# A helical minibinder against EcfA2

Target, energy-coupling factor transporter ATP-binding protein EcfA2 from Bacillales: MVISFEEVSYRYRDRGMSPILGLDGLHLELEEGRMIAVLGAPGSGKSTLLQHLNGLIRADEGLIRILDFRLESGDSKKVPAGLRQRVGLVFQYPEQQLFEETVERDLLFGPLNFGRSPAEAAEAVRRAASFVGLDEELLTQSPFKLSSGQMRKAAVAAVLAADPDILALDEPTASLDPASREDLMERLHGLTRTQGKTVLIVTHRLEEIVAYADEFVVIKDGQVVFQGTAKELVHRQEVLEQAGLMAPSSVRMAGKLAAQLGVQPPEMPPDAAALADWYAGQLEM

Starting binder, 88 residues: MSKEEKKEMLELLKNPEVRKEALKIALKEIEEFAKENDLDEEEVELLKKLAKINPRFLKHIAIAGIEKSGLEEEYLQYFRNLYEKQNN

Folding the sequences together gives this model.
Amino acid sequence: MVISFEEVSYRYRDRGMSPILGLDGLHLELEEGRMIAVLGAPGSGKSTLLQHLNGLIRADEGLIRILDFRLESGDSKKVPAGLRQRVGLVFQYPEQQLFEETVERDLLFGPLNFGRSPAEAAEAVRRAASFVGLDEELLTQSPFKLSSGQMRKAAVAAVLAADPDILALDEPTASLDPASREDLMERLHGLTRTQGKTVLIVTHRLEEIVAYADEFVVIKDGQVVFQGTAKELVHRQEVLEQAGLMAPSSVRMAGKLAAQLGVQPPEMPPDAAALADWYAGQLEM
Amino acid sequence: MSKEEKKEMLELLKNPEVRKEALKIALKEIEEFAKENDLDEEEVELLKKLAKINPRFLKHIAIAGIEKSGLEEEYLQYFRNLYEKQNN
Repeated sequence: MVISFEEVSYRYRDRGMSPILGLDGLHLELEEGRMIAVLGAPGSGKSTLLQHLNGLIRADEGLIRILDFRLESGDSKKVPAGLRQRVGLVFQYPEQQLFEETVERDLLFGPLNFGRSPAEAAEAVRRAASFVGLDEELLTQSPFKLSSGQMRKAAVAAVLAADPDILALDEPTASLDPASREDLMERLHGLTRTQGKTVLIVTHRLEEIVAYADEFVVIKDGQVVFQGTAKELVHRQEVLEQAGLMAPSSVRMAGKLAAQLGVQPPEMPPDAAALADWYAGQLEM
Repeated sequence: MSKEEKKEMLELLKNPEVRKEALKIALKEIEEFAKENDLDEEEVELLKKLAKINPRFLKHIAIAGIEKSGLEEEYLQYFRNLYEKQNN
């Protein structure tokens, strides 16, 4: 258990307006070393959940446990020392996280802020940049001169340079072309497989994450309405509808091909290779 | 096409030029299937991807198009010629 939400509630407050629901008595328990997809329609609370992980916002009610930290509710409670080194957030708009004169300076900020020597910080920056596939030439450039894909990689690298145990990303593939999205997802998946890190991805794009995530959490009206595997989720039409999602194209196509063949659709993982093998097998019978 | 000819087709598809020509046939079949079944863009792109990466899938779709054409023997001989040209 690395993340635990116990009866967590949070409401956004605007002057002169009714509070806007963020989380509503939410319960959630997540295990370490996994890639976890957090899904939901706009306004569901999925980004609100992410922002609680490093204390960016504090719950109105309930208790959050992250690693060995306790985050009790209340506006006056301080963020536990060391939490933000161990939990890194990557926001949906990378320009909000990159503001130094050069990319390299942005990447150095974390390691230096958390007490590494300049030599250790430089090494961490090189490793993080290499990991995300960010060319060394770009390190001396201004962040605003980067493409959106490069800027996204830089933002991820800046957070990774501090070597967090938990990496949480808000819509990390937004505004990327398909090849760049797939590349980023492969690299993020690698964090869990090769380094044992915990990676949370808030997204509304099931098609892009279904092949990578180990666990799926669906949020609606500030509450968890589903938690389970990809295989379990993609056959739960009511849950998908609540999240404003369609089943992955492989699952939808399996249904259409089965109907054309006059057979029952297969119960299979949401996987293109599985679909191809199943269909070829049906035609060979 | 006979069972033996369908089996031969899979071997012929190991040749890149045969695959390229078979893919043209399969993509046409996929577009027709897409229209008949109102497939969305993601579904069409999935089918095209499968035809490009899975030889068994490509074989079945291409054969369906070949059989619709009525030119089974002509296509099979055409693929055999492409296969031998690359191996020589």

The site is a mostly helical face of EcfA2. One stretch of the target, from S249 to Q260, places the positive R252 and K256 beside the hydrophobic M253 and L257. Another, from A272 to E284, offers a surface rich in alanine, together with L275, Y279, L283 and the acidic D277 and E284. Target residues R181, E207 and E208 form a charged patch nearby.

The binder meets this face with helices 2, 3 and 4 and the loops between them. Every mutation is in the binder, and every residue numbered above 88 belongs to the target. Each variant is made from and compared with the baseline, meaning the best design up to that point. All structures and all gains or losses in binding are computed predictions, with no measurement to confirm them.

## The charged edge around target R252 and K256

The first variant changes E to R at position 42. In the starting design, this helix 3 glutamate forms a salt bridge with target R252 while lying close to the like charge of E207. The variant is predicted to bind more weakly and is set aside. Its placement on the target is too uncertain to give contacts for the arginine. In this setting, losing the bridge to R252 may cost more than relieving the repulsion from E207 returns.

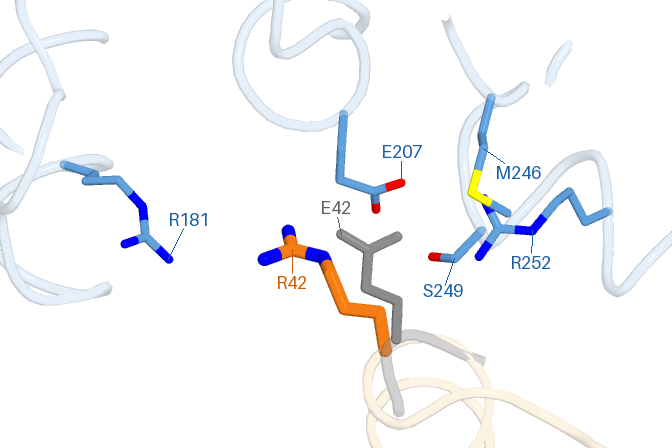
E to R at position 42 near target R181, E207 and R252, with the old side chain in gray, the new one in orange and target residues in blue. Throughout, dashed lines are the polar contacts of just the one model drawn; only those that persist from model to model count as bonds in the text.

D to E at position 38 lengthens a loop residue that only grazes target K256. The variant ranks about level with the baseline, so D38 stays. The glutamate also makes only marginal contact with K256, although binder L46 picks up packing against target M253. An extra methylene with the same charge probably matters little this far out on the rim.

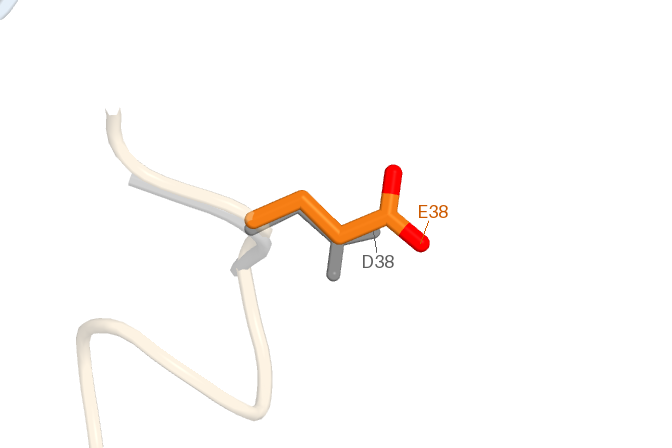
D to E at position 38, with no target residue near enough to be drawn.

## The central face around target M253 and A276

N to M at position 54 replaces a small polar residue that rests on target A276 from the loop before helix 4. This variant ranks lower, and the baseline stands. The model gives no dependable arrangement for the complex. Asparagine often supports turns, so a hydrophobic replacement may suit this loop less well.

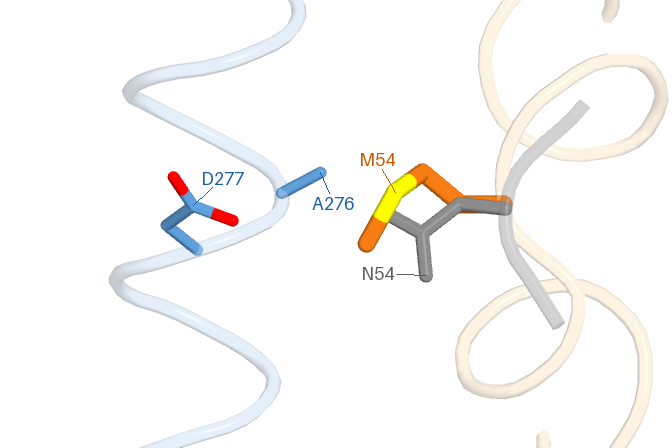
N to M at position 54, beside target A276 and D277.

The next variant combines E to W at position 43 with N to I at position 54. Binder E43 packs against target R252, M253 and K256 and forms salt bridges with both basic residues, while N54 touches A276. The pair is predicted to bind far more weakly and is dropped. No reliable contacts are available, but tryptophan cannot make either salt bridge, and isoleucine again removes the loop's polar group. The loss cannot be divided between the two mutations.

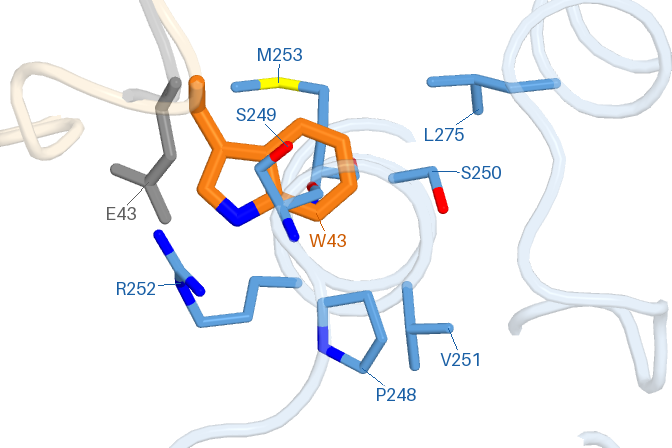
E to W at position 43, with the variant laid onto the baseline's pose near target S249, R252 and M253.

F to L at position 33 comes together with L to F at position 47. In helix 2, F33 lies against target L257 and Q260, and in helix 3, L47 sits on M253. The result ranks far lower, and neither mutation is kept. The modelled binder has no well-defined position on the target. Although the swap preserves overall composition, it could leave a gap at one site and crowd the other, since hydrophobic packing depends on shape.

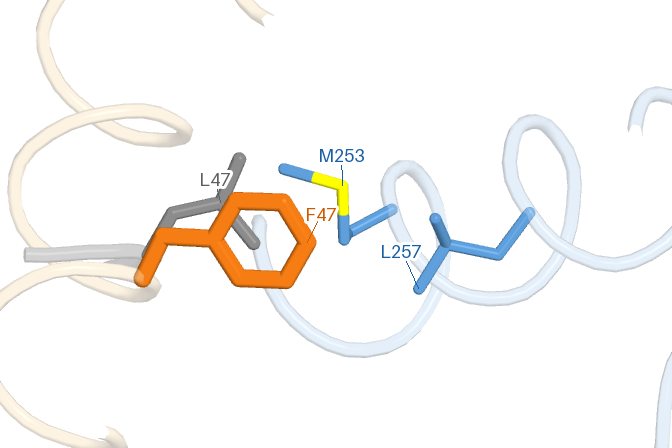
L to F at position 47, next to target M253 and L257.

Another pair is L to Y at position 46 and R to Y at position 56. Binder L46 fits against target S249, S250 and A272, while R56 lies over A280 and makes salt bridges with D277 and E284. Predicted binding is much weaker, leaving the starting design as the baseline. With no trustworthy geometry to inspect, the explanation rests on chemistry: tyrosine may be too large at position 46, and it lacks the charge that pairs position 56 with two acids. Either could account for the drop.

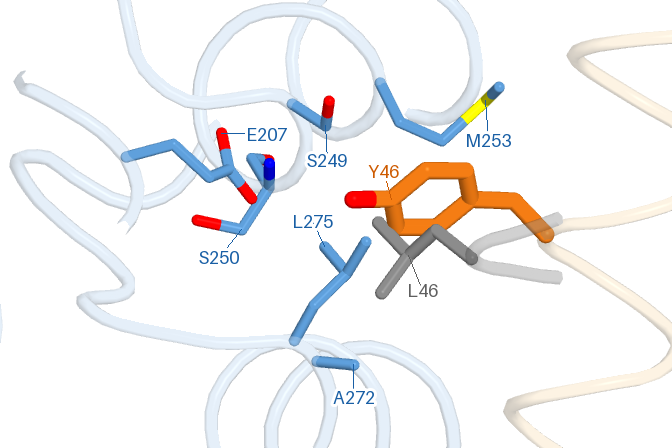
L to Y at position 46, among target S249, S250, M253 and A272.

## Helix 2 and target Q260

F to Y at position 33 adds a hydroxyl to the ring that contacts target L257 and Q260. The variant is predicted to bind more tightly and becomes the baseline. Y33 packs against Q260 and now forms a hydrogen bond with it, though the L257 contact is gone. Elsewhere, binder L46 gains packing on target M253. That contact also appears with the neutral mutation at position 38, which makes the hydrogen bond the likelier source of the gain.

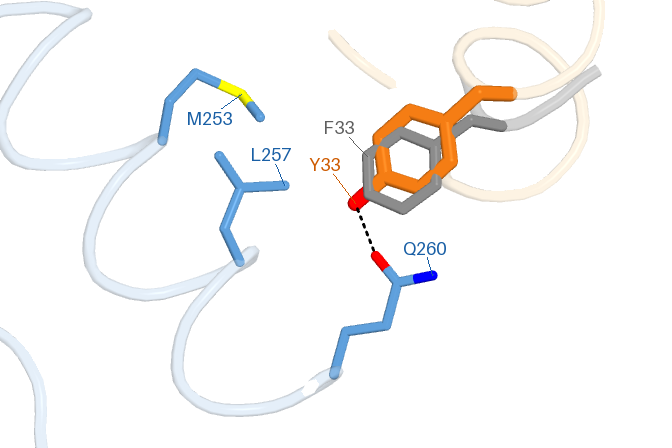
F to Y at position 33, with target M253, L257 and Q260.

## Along helix 3

With Y33 in place, a variant pairs E to R at position 42 with L to M at position 50. Here E42 bridges to target R252 and packs against the similarly charged E207, while L50 covers A272, L275 and A276. The combination ranks higher, and both mutations carry forward.

R42 lies against E207, now with the opposite charge, but gives up the R252 bridge and comes near the positive R181. M50 touches the same three target residues as the leucine. Around it, binder K49 gains contact with A272 and I53 with A272 and A273, while E43 loses its packing on M253. The flexible methionine may let helix 3 settle toward the alanines, in a position that accommodates the arginine. However, R42 alone ranks lower in the starting design, and M50 is not tested separately, so the gain belongs to the pair in this background.

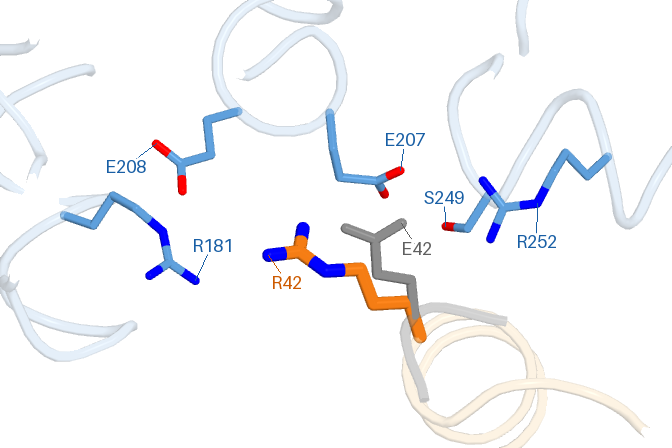
E to R at position 42, surrounded by target R181, E207, E208 and R252.

E to W at position 43 is next made on its own, replacing the glutamate that bridges to target R252 and K256. This variant ranks far below the baseline, so E43 is retained. Where the tryptophan would sit is uncertain. The mutation alone is enough for a large predicted loss, probably because it puts a bulky neutral ring where two positive side chains favor an acid.

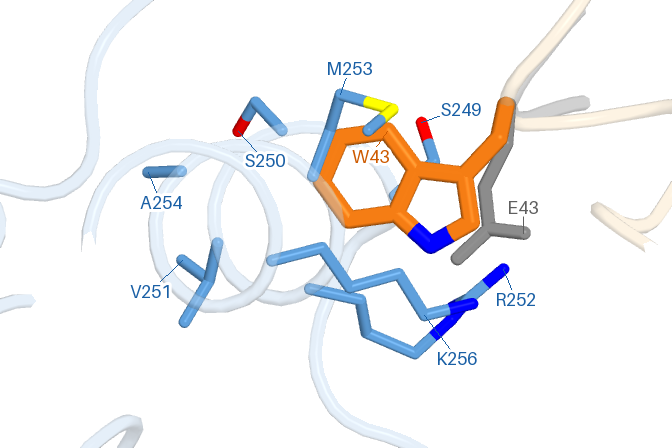
E to W at position 43, overlaid on the baseline's pose beside target R252, M253 and K256.

## Helix 4 and target L283 and E284

H to Y at position 60 alters a residue that touches target A280, L283 and E284 and forms a hydrogen bond with E284. Tighter binding is predicted, and Y60 joins the baseline. The tyrosine packs against L283 and E284, but the hydrogen bond and the A280 contact disappear, as does a salt bridge from binder K59 to E284. These contacts do not explain the gain, though the larger ring might cover L283 more effectively.

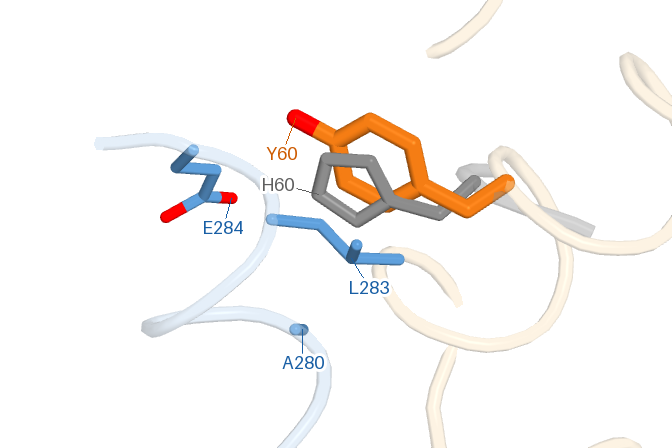
H to Y at position 60, facing target A280, L283 and E284.

## Packing around target A272

I to L at position 53 moves the branch point of a helix 3 side chain that rests on target A272 and A273. The variant is predicted to bind more weakly, and isoleucine stays. Leucine only skims the two alanines. Their methyl groups project very little, so a branch close to the binder's backbone may be better placed to meet them.

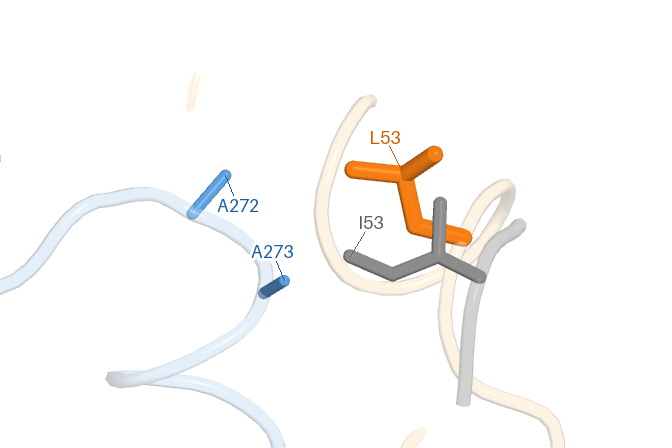
I to L at position 53, opposite target A272 and A273.

L to V at position 46 shortens a residue that now spans target S250, M253 and A272. It ranks lower and is not adopted. Valine contacts S249, S250 and M253 but no longer reaches A272. The baseline's salt bridge from binder R42 to target E208 is also lost, along with the packing of F57 on A276. Leucine seems to be the size that links both stretches of the site, and shortening it may shift the surrounding interface.

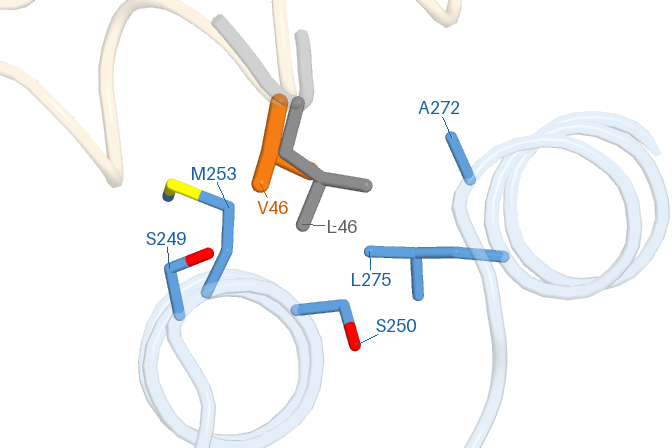
L to V at position 46, with target S249, S250, M253 and A272.

## The two flanks of the interface

Y to W at position 60 enlarges the ring lying on target L283 and E284. Predicted binding is essentially unchanged, and the baseline keeps tyrosine. Tryptophan holds both contacts and adds one with A280. The position appears to accept either large aromatic residue, with no clear benefit from the extra surface.

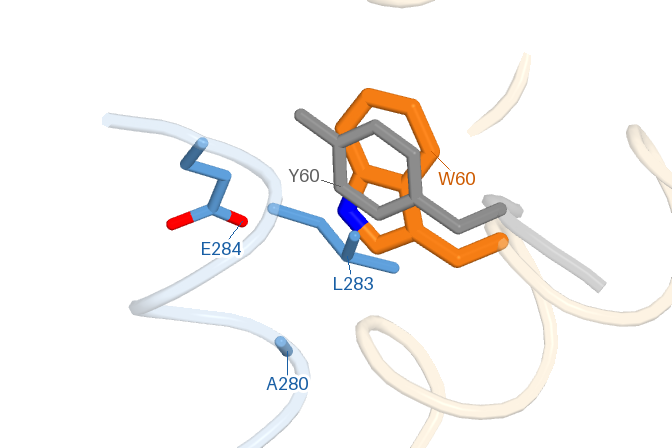
Y to W at position 60, alongside target A280, L283 and E284.

Y to K at position 60 exchanges that same ring, packed on target L283 and E284, for a flexible positive chain. This variant is predicted to bind far more weakly and is discarded. Lysine touches only L283 and forms no salt bridge with E284, while binder R56 loses its bridge to D277. A broad ring probably serves this spot better than a complementary charge, despite the nearby acid.

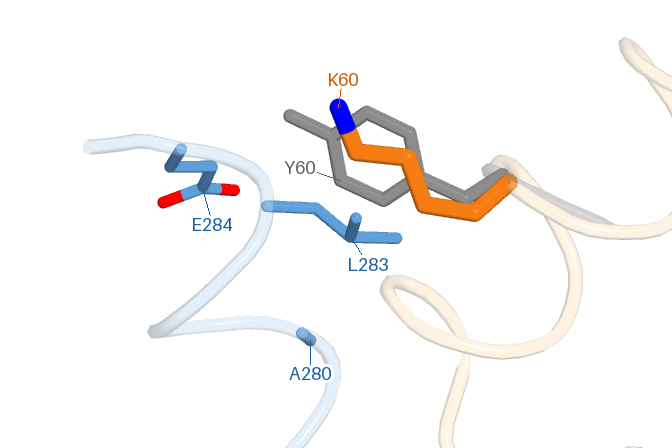
Y to K at position 60, near target A280, L283 and E284.

On the other flank, Y to S at position 33 is combined with L to Q at position 39. Y33 packs and hydrogen bonds with target Q260, and the loop residue L39 lies on M253 and K256. The variant ranks far lower, and the baseline is unchanged. Serine makes no stable contact with the target, and glutamine merely brushes M253. Binder L46 gains contact with L275, but R42 loses its bridge to E208. The likely cause is the loss of packing along this flank, although the share of each mutation is unknown.

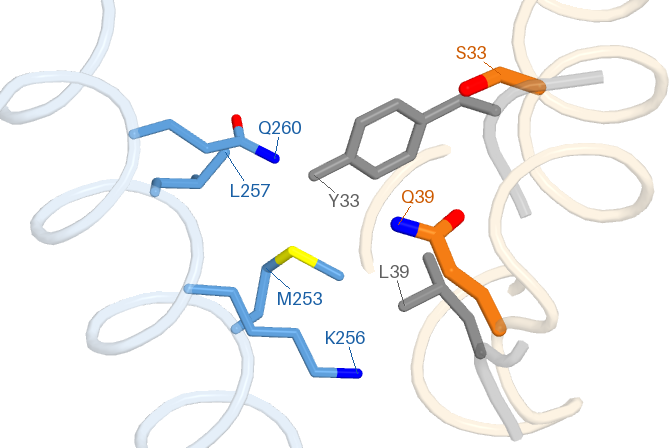
L to Q at position 39 and Y to S at position 33, with target M253, K256, L257 and Q260.

## The interface as a whole

The best design carries F to Y at position 33, E to R at position 42, L to M at position 50 and H to Y at position 60. It ranks far higher than the starting design, and its interface is modelled with confidence.

Its sequence: MSKEEKKEMLELLKNPEVRKEALKIALKEIEEYAKENDLDEREVELLKKMAKINPRFLKYIAIAGIEKSGLEEEYLQYFRNLYEKQNN

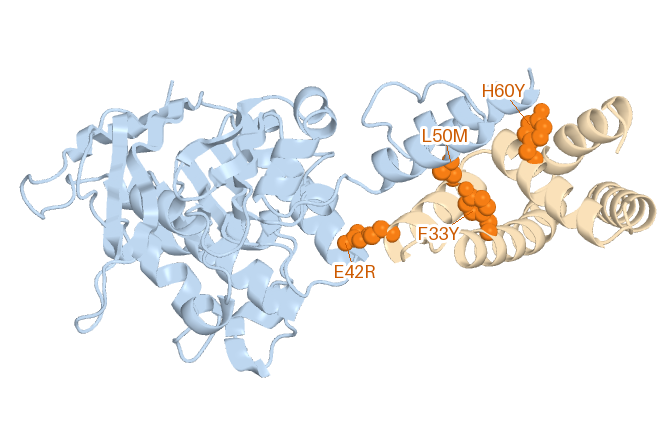
The whole final complex, with the target in pale blue, the binder in pale orange and the side chains that differ from the start as orange spheres.

The predictions favor a closely fitted aliphatic center, with binder L46 and L47 on target M253, M50 over A272, L275 and A276, and I53 against A272 and A273. Binder L39 and F57 extend this packing, and the polar N54 forms a hydrogen bond with target D277. Around the center they favor matched charges: binder E43 pairs with R252 and K256, supported by D40 at R252, and R56 pairs with D277 and E284. R42 reaches target E208, but is favored only in designs that also have Y33 and M50. The flanks are best served by aromatic residues, with tyrosine at position 33 to hydrogen bond with Q260 and tyrosine or tryptophan at position 60 to cover L283 and E284.

The single mutations argue most strongly against tryptophan at position 43 and lysine at 60, and also against valine at 46, leucine at 53 and methionine at 54. The paired mutations suggest, with less certainty about each position, avoiding a smaller residue at 33, a polar one at 39, bulky rings at 46 or 47, and loss of the positive charge at 56.